# Shaping a nanobody against a PEP-utilizing enzyme

Our target is a phosphoenolpyruvate (PEP)-utilizing enzyme from Bacillota, or possibly one domain of it. The site is a patch of short helices and a nearby loop, mixing nonpolar and charged side chains.

The target sequence: MPLTGQGRRNGRILTRPEDGDQLQPGEILVTSTTNIGWTPLFPKAAAIVTDVGAPLSHAAIVARELGIPVVVGCGDATAKLVTGDRIVVDGGQGTVRILEKIRESEDQTES

Our starting binder, a nanobody of 113 residues: DVQLVESGGGLVQPGGSLRLSCAASESIAGFKLMAWYRQGPGEQRELVAVILRSGTPDYADSVKGRFTISRDNAKNMVYLLMSNLRPEDTAVYYCNRDWGGPWGQGTQVTVSS

Modelled complex:
Amino acid sequence: MPLTGQGRRNGRILTRPEDGDQLQPGEILVTSTTNIGWTPLFPKAAAIVTDVGAPLSHAAIVARELGIPVVVGCGDATAKLVTGDRIVVDGGQGTVRILEKIRESEDQTES
Amino acid sequence: DVQLVESGGGLVQPGGSLRLSCAASESIAGFKLMAWYRQGPGEQRELVAVILRSGTPDYADSVKGRFTISRDNAKNMVYLLMSNLRPEDTAVYYCNRDWGGPWGQGTQVTVSS
């Protein structure tokens, strides 16, 4: 994923591949680990980020074959990020940066 | 949108074999992956096998060693060769692409004595 094409790169945190309908094209998929059940979601994603994994993990191999930036083994990406955070993934550097945290602005007053 | 038509299902005895076919209405060479899913009675649709554009396959644990996915880009076909079939393989089988597009009608596979 080149930074020059990132526009609005929102993170999408999923815990199960069955929730894959929630992933919008061009979002960054963030999850703990992946297996075959996740593979059909990879083409929708602009990048893949996992908490667990090694350079030769299934996620890293599949993402590389598909030409999708991937960072595996982040440790706590799913704990630090929430869906809607704007993030940048650099697969070459192995980094994930938060550009902007989603802002909760629900100031509920009696109406 | 691409249209996908599944065929090749039928009634087969346990231990038998079937080859499912998936015909696409347009070239599949550009699709990043193709996949087979199945849905048994009263169950949610589940992933069975995927094949990447590179030709690399992968399988659900329940079918590893018994099923083989392949693709023929020249014919716009994807296949699922099913061997050593078991009653629990009974389902409607669907193919689909990486993302987007509607599901086809599927092809019924029934494994019963």

Every structure and binding effect we discuss is a computed prediction, not a measurement. Numbering runs sequentially along each chain, without an antibody scheme.

In the starting model, binder K32 and L33 in CDR1 lie against target P43, as do D98 and W99 in CDR3. Binder L47 in the framework and V50 in CDR2 cover target I36. Further along CDR2, L52, S54 and T56 meet target E65, and D58 hydrogen-bonds to target H58. This design is our first running best, and every replacement is made in the binder.

## 1. L33Q, D58W, D98W and W99I

We begin with L33Q, D58W, D98W and W99I, which together give a predicted loss. Binder L33 rests on target T39, P40 and P43, and glutamine puts a polar group on that largely nonpolar surface. The other replacements rearrange bulk near target I36 and P43. The candidate has no reliable pose, so we cannot single out a cause.

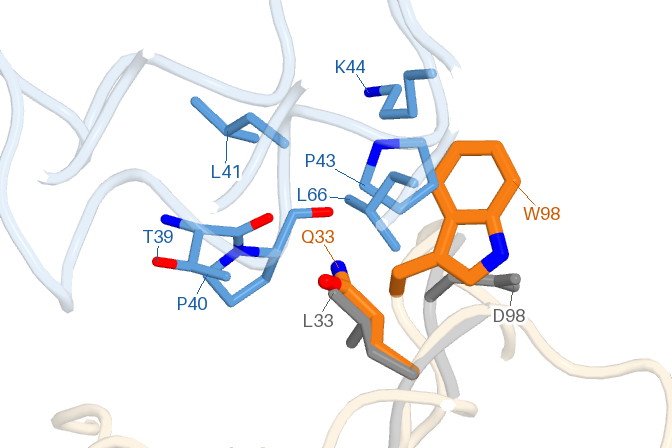
L33Q and D98W, overlaid on the earlier pose near target T39, P40 and P43, with old side chains gray, new ones orange and target residues blue. These views use one predicted model apiece and draw its polar contacts as dashes; the discussion ignores those that don't recur across predictions.

## 2. Y59P

Y59P alone is inferior by the score. Binder Y59 only grazes target I36, yet the candidate has no dependable placement. So small a contact explains little; proline may instead disturb the local backbone.

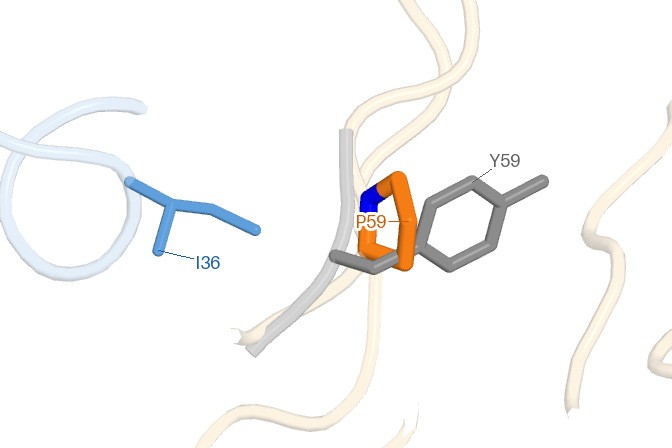
Y59P, overlaid on the earlier pose beside target I36.

## 3. L52A

Shortening a CDR2 side chain with L52A is expected to hurt. The leucine lies against target E65, and with alanine the binding mode becomes uncertain. Glutamate has a nonpolar stem beneath its charge, which leucine plausibly covers better than a methyl group can.

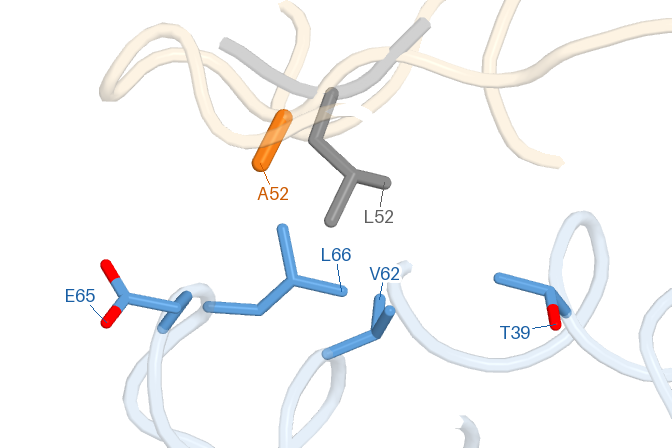
L52A with target V62, E65 and L66.

## 4. K32W and W99A

The pair K32W and W99A is computed to be unfavorable. Both original residues touch target P43, and the tryptophan also reaches P25 and K44. No trustworthy pose emerges. The added bulk in CDR1 or the missing ring in CDR3 could be responsible.

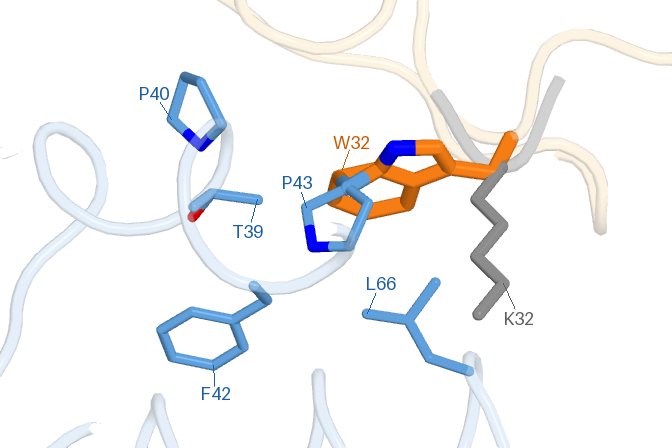
K32W with target P40, F42 and P43.

## 5. V50R, S54G, Y59L and W99G

Combining V50R, S54G, Y59L and W99G brings a predicted loss. Arginine introduces a charge where binder V50 covers target I36 and T39, while the glycines remove the hydroxyl that bonds to target E65 and the ring against P43. With the complex poorly defined, these remain possible explanations only.

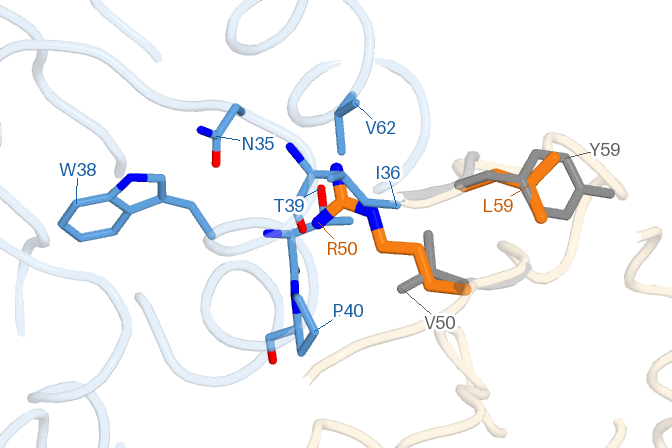
V50R and Y59L, overlaid on the earlier pose near target I36, T39 and V62.

## 6. L52G, S54G, D58G and D98Y

The candidate with L52G, S54G, D58G and D98Y is inferior by the score. The glycines strip away side chains that meet target E65, I36 and H58, and may loosen CDR2. We cannot tell what the tyrosine does near target P43, because the binder is not placed with any certainty.

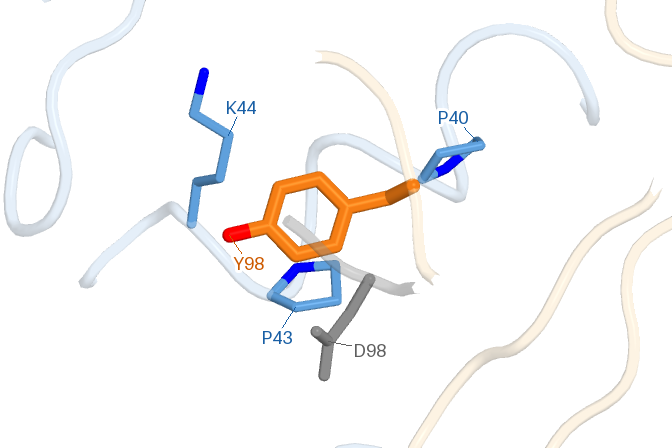
D98Y, overlaid on the earlier pose near target P40, P43 and K44.

## 7. K32P and D58V

K32P with D58V produces a large predicted gain. Binder P32 keeps the contact with target P43. Binder V58 gives up the aspartate's hydrogen bond and packs against both target I36 and H58, while the backbone of binder Y59 now bonds to that histidine.

The interface also shifts. Binder W99 reaches target P17 and E18, binder L33 and V50 leave target T39, and binder D98 leaves P43. Valine may suit the nonpolar I36, and proline may stiffen CDR1, but we cannot divide the credit. Both carry forward in the new running best.

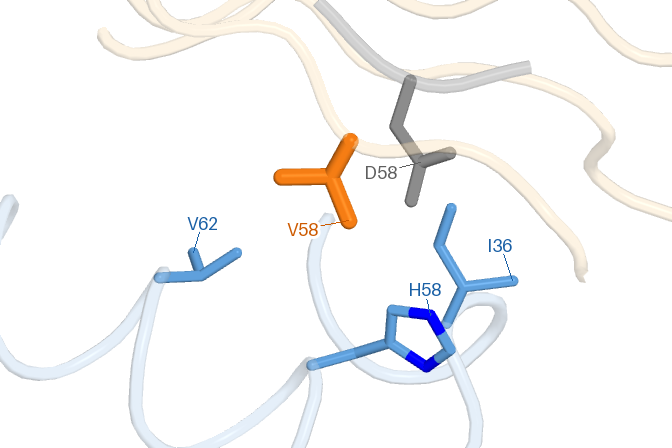
D58V with target I36, H58 and V62.

## 8. L33A, R97I, D98F and W99R

Next, L33A, R97I, D98F and W99R are expected to hurt badly. Binder R97 and D98 merely brush target P40, but L33 covers P40 and P43, and W99 spans target P17, E18, G37 and P40, bonding to the G37 backbone. Losing that coverage may be why no convincing pose remains.

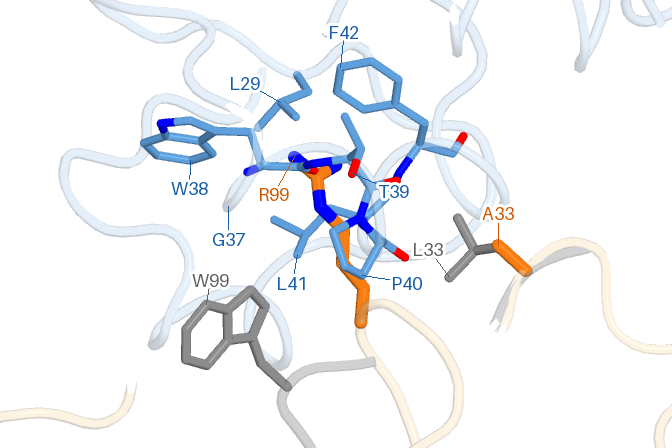
W99R and L33A, overlaid on the earlier pose near target G37, T39, P40 and L41.

## 9. L33Y

On its own, L33Y gives a large predicted loss. The leucine sits on target P40 and P43, whereas the tyrosine candidate has no settled position. Aromatic rings often pack well on proline, so the contacts offer no clear explanation.

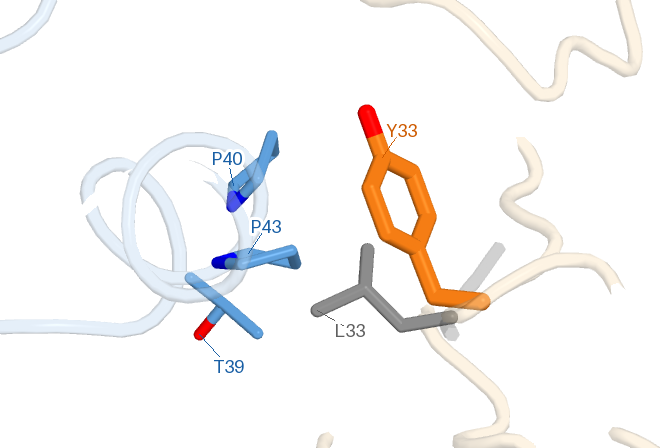
L33Y with target T39, P40 and P43.

## 10. L33Y and S54Y

L33Y together with S54Y is computed to be unfavorable, though less so than L33Y alone. Here binder Y33 does rest on target P40 and P43. Binder Y54 packs on target E65, which hydrogen-bonds to the backbone of binder Y54 and G55.

Binder V50 regains target T39 and W99 picks up G20. However, W99 loses target E18 and its bond to G37, and binder Y59 loses its bond to target H58. Those losses may outweigh the additions, and the running best stays unchanged.

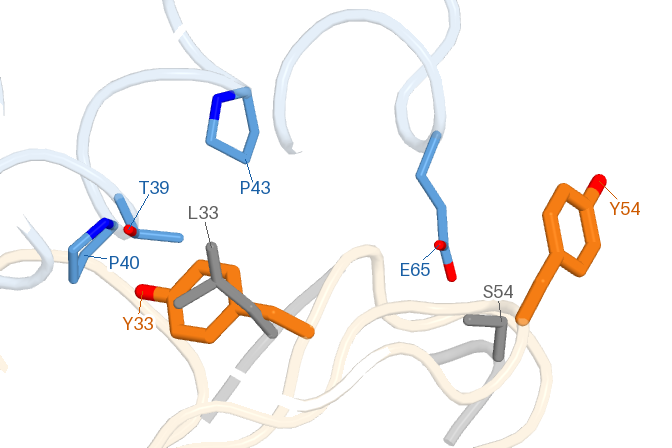
L33Y and S54Y with target P40, P43 and E65.

## 11. L52D, V58Q, Y59V and D98L

The set L52D, V58Q, Y59V and D98L is far inferior by the score. Binder L52 lies on target V62 and E65, so aspartate could both lose packing and repel the glutamate. Glutamine also adds polarity beside target I36. Without a credible pose, neither effect is established.

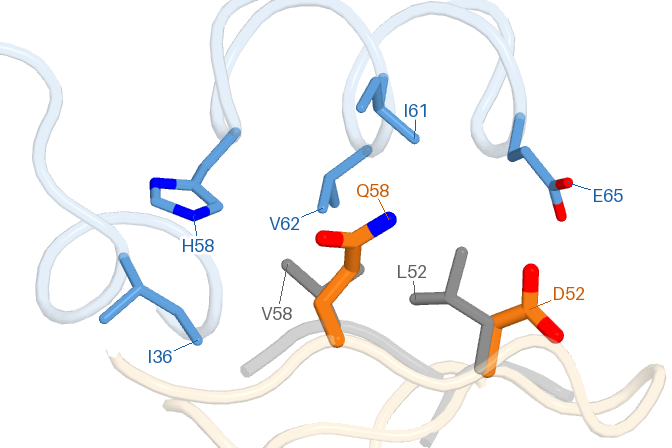
V58Q and L52D, overlaid on the earlier pose near target I36, H58, V62 and E65.

## 12. L52D, T56V, Y59L and W99F

With L52D, T56V, Y59L and W99F, we get a large predicted loss. Aspartate again arrives near target E65, valine lacks the hydroxyl with which binder T56 can bond to it, and phenylalanine has no donor for the target G37 backbone. The pose is unresolved, and any of these could contribute.

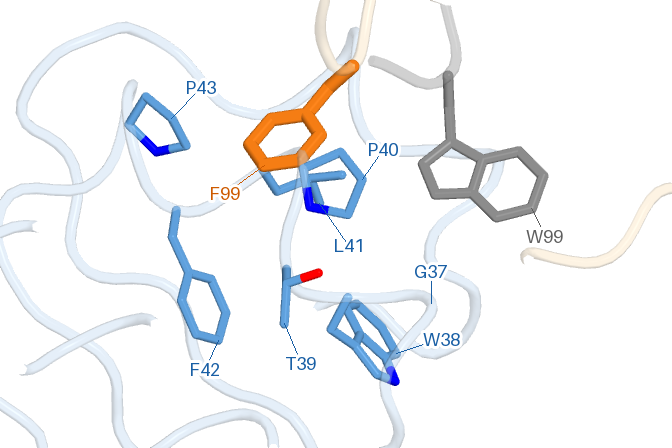
W99F, overlaid on the earlier pose near target G37, P40 and L41.

## 13. L33Y and R53V

Pairing L33Y with R53V is computed to be strongly unfavorable. Binder R53 has no steady contact to lose, while L33 covers target P40 and P43. As with L33Y alone, no reliable complex appears, so the valine offers no evident rescue.

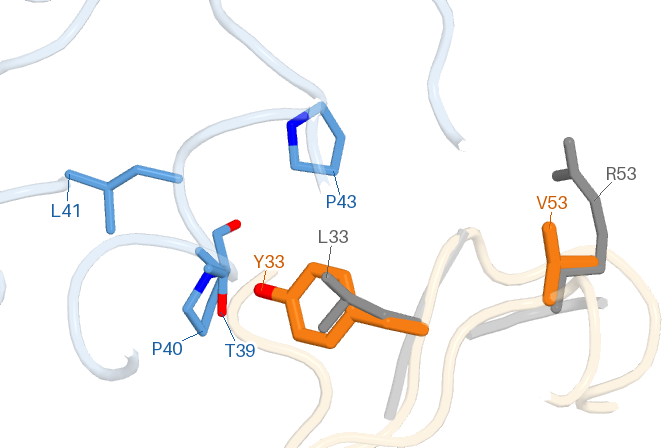
L33Y and R53V, overlaid on the earlier pose near target T39, P40 and P43.

## 14. L33Y, R53V, V58L and W99Y

Now L33Y, R53V, V58L and W99Y together are superior by the score. Binder Y99 hydrogen-bonds to the backbone of target P17, E18 and G20, and packs against G20, D21, P40 and L41. Binder Y33 covers target P40 and P43, V53 skims L66, and V50 returns to T39. Binder L58 keeps target I36, although the H58 contacts from binder positions 58 and 59 disappear.

Compare this with the previous candidate: adding V58L and W99Y turns a large predicted loss into a gain. Tyrosine's fit against the target loop is a plausible reason, but leucine may share the credit. All four replacements enter the running best.

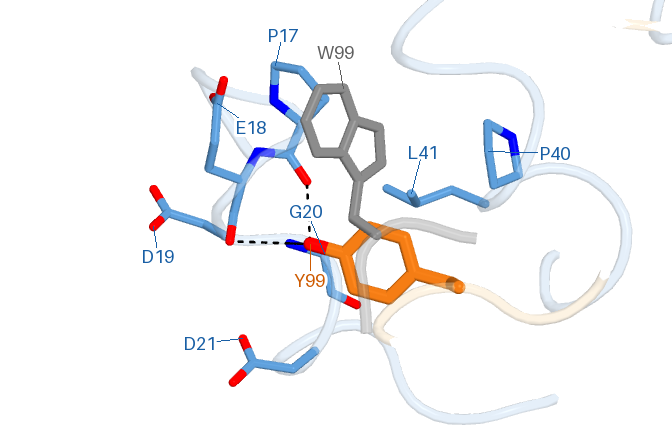
W99Y with target P17, E18, G20, D21, P40 and L41.

## 15. V50I and Y99F

V50I with Y99F is expected to hurt. Binder I50 keeps target I36 and T39 and adds P40. Binder F99 preserves the ring's packing but loses the hydrogen bonds to the target loop backbone. That suggests the hydroxyl matters, although an effect of isoleucine cannot be excluded.

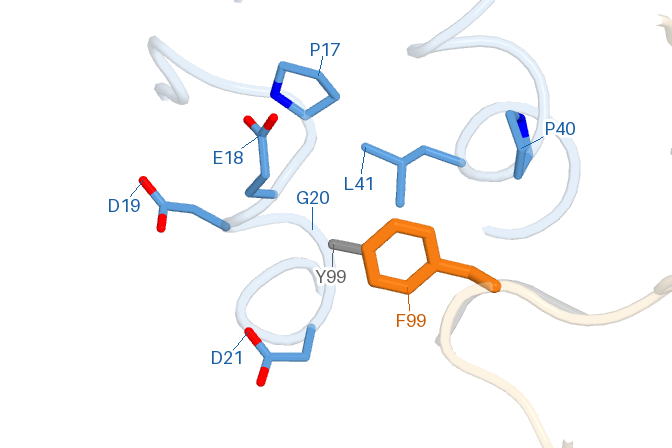
Y99F with target P17, E18, G20, D21 and L41.

## 16. S54M and T56E

S54M and T56E make a candidate that is far inferior by the score. Both original residues hydrogen-bond to target E65. Methionine's side chain cannot donate such a bond, and glutamate brings a like charge close by, which may explain why the binder finds no clear placement.

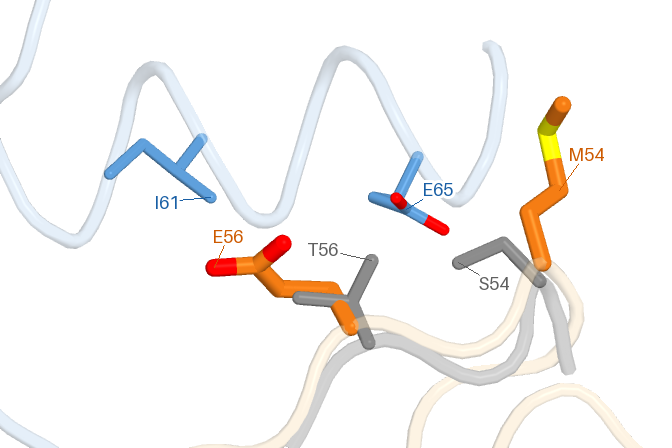
T56E and S54M, overlaid on the earlier pose near target I61 and E65.

## 17. S54Y

S54Y alone yields a predicted gain. Where serine hydrogen-bonds to target E65, tyrosine packs against it, and the backbone of binder Y54 and G55 supplies hydrogen bonds. Binder P32 also reaches target L66, while L47 leaves G37. The ring probably adds coverage while keeping the glutamate's charge satisfied. This replacement joins the running best.

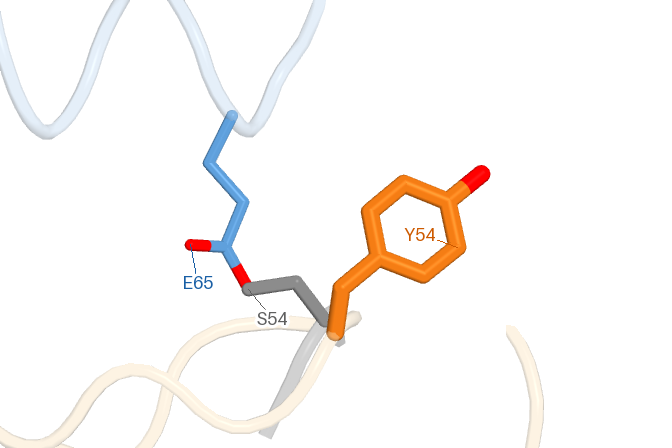
S54Y with target E65.

## 18. Y33F, V53R, Y54S and L58E

Y33F, V53R, Y54S and L58E are computed to be unfavorable. Binder F33 still covers target P40 and P43, R53 bonds to the target L66 backbone, and E58 bonds to target T39 and H58. But returning to serine undoes the ring packing and the G55 bond at target E65, while binder P32 loses L66 and V50 loses T39. The new polar contacts apparently do not compensate, and we keep the running best.

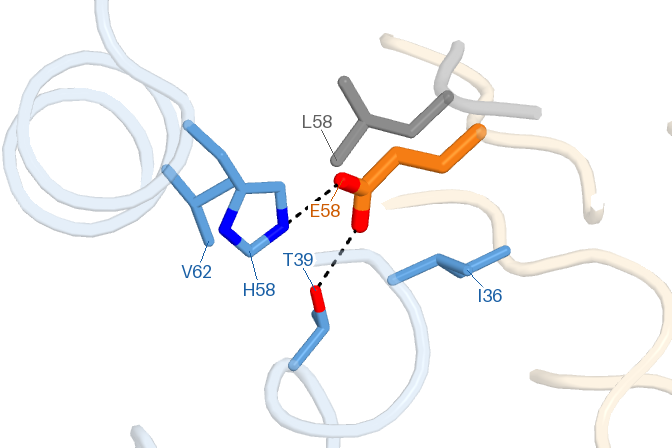
L58E with target I36, T39, H58 and V62.

## What this target wants

The overall best is candidate 17, which carries K32P, L33Y, R53V, S54Y, D58L and W99Y. It is far superior to the start by the score, with a confidently predicted interface.

Its sequence: DVQLVESGGGLVQPGGSLRLSCAASESIAGFPYMAWYRQGPGEQRELVAVILVYGTPLYADSVKGRFTISRDNAKNMVYLLMSNLRPEDTAVYYCNRDYGGPWGQGTQVTVSS

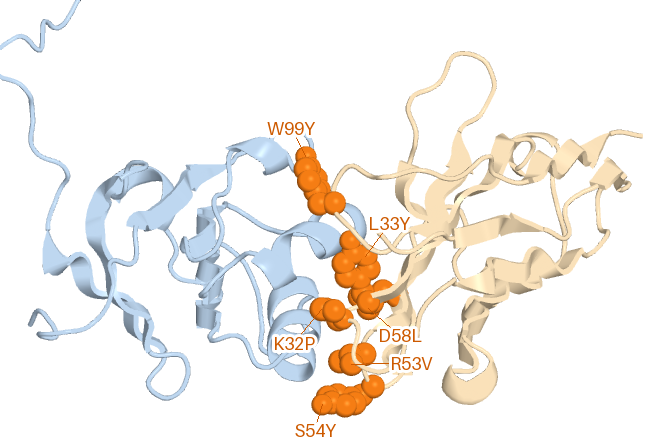
The final complex, with the target pale blue, the binder pale orange and side chains that differ from the start as orange spheres.

The predictions favor a nonpolar core, with binder L47, V50 and L58 around target I36, and binder P32 and Y33 over the target's P40 and P43 patch. Tyrosine at 33 depends on context, appearing in a predicted gain only alongside leucine at 58 and tyrosine at 99.

On either side, they favor packing combined with hydrogen bonds. Binder Y99 offers a ring to target P40 and L41 and a hydroxyl to the loop from P17 to G20. Target E65 takes packing from binder L52 and Y54, and hydrogen bonds from T56 and the backbone at 54 and 55.

They disfavor shrinking binder L52 or putting proline at 59. More tentatively, since these replacements come in groups, they argue against acidic residues near target E65, polar side chains at binder position 58, and removing the ring or hydroxyl at 99.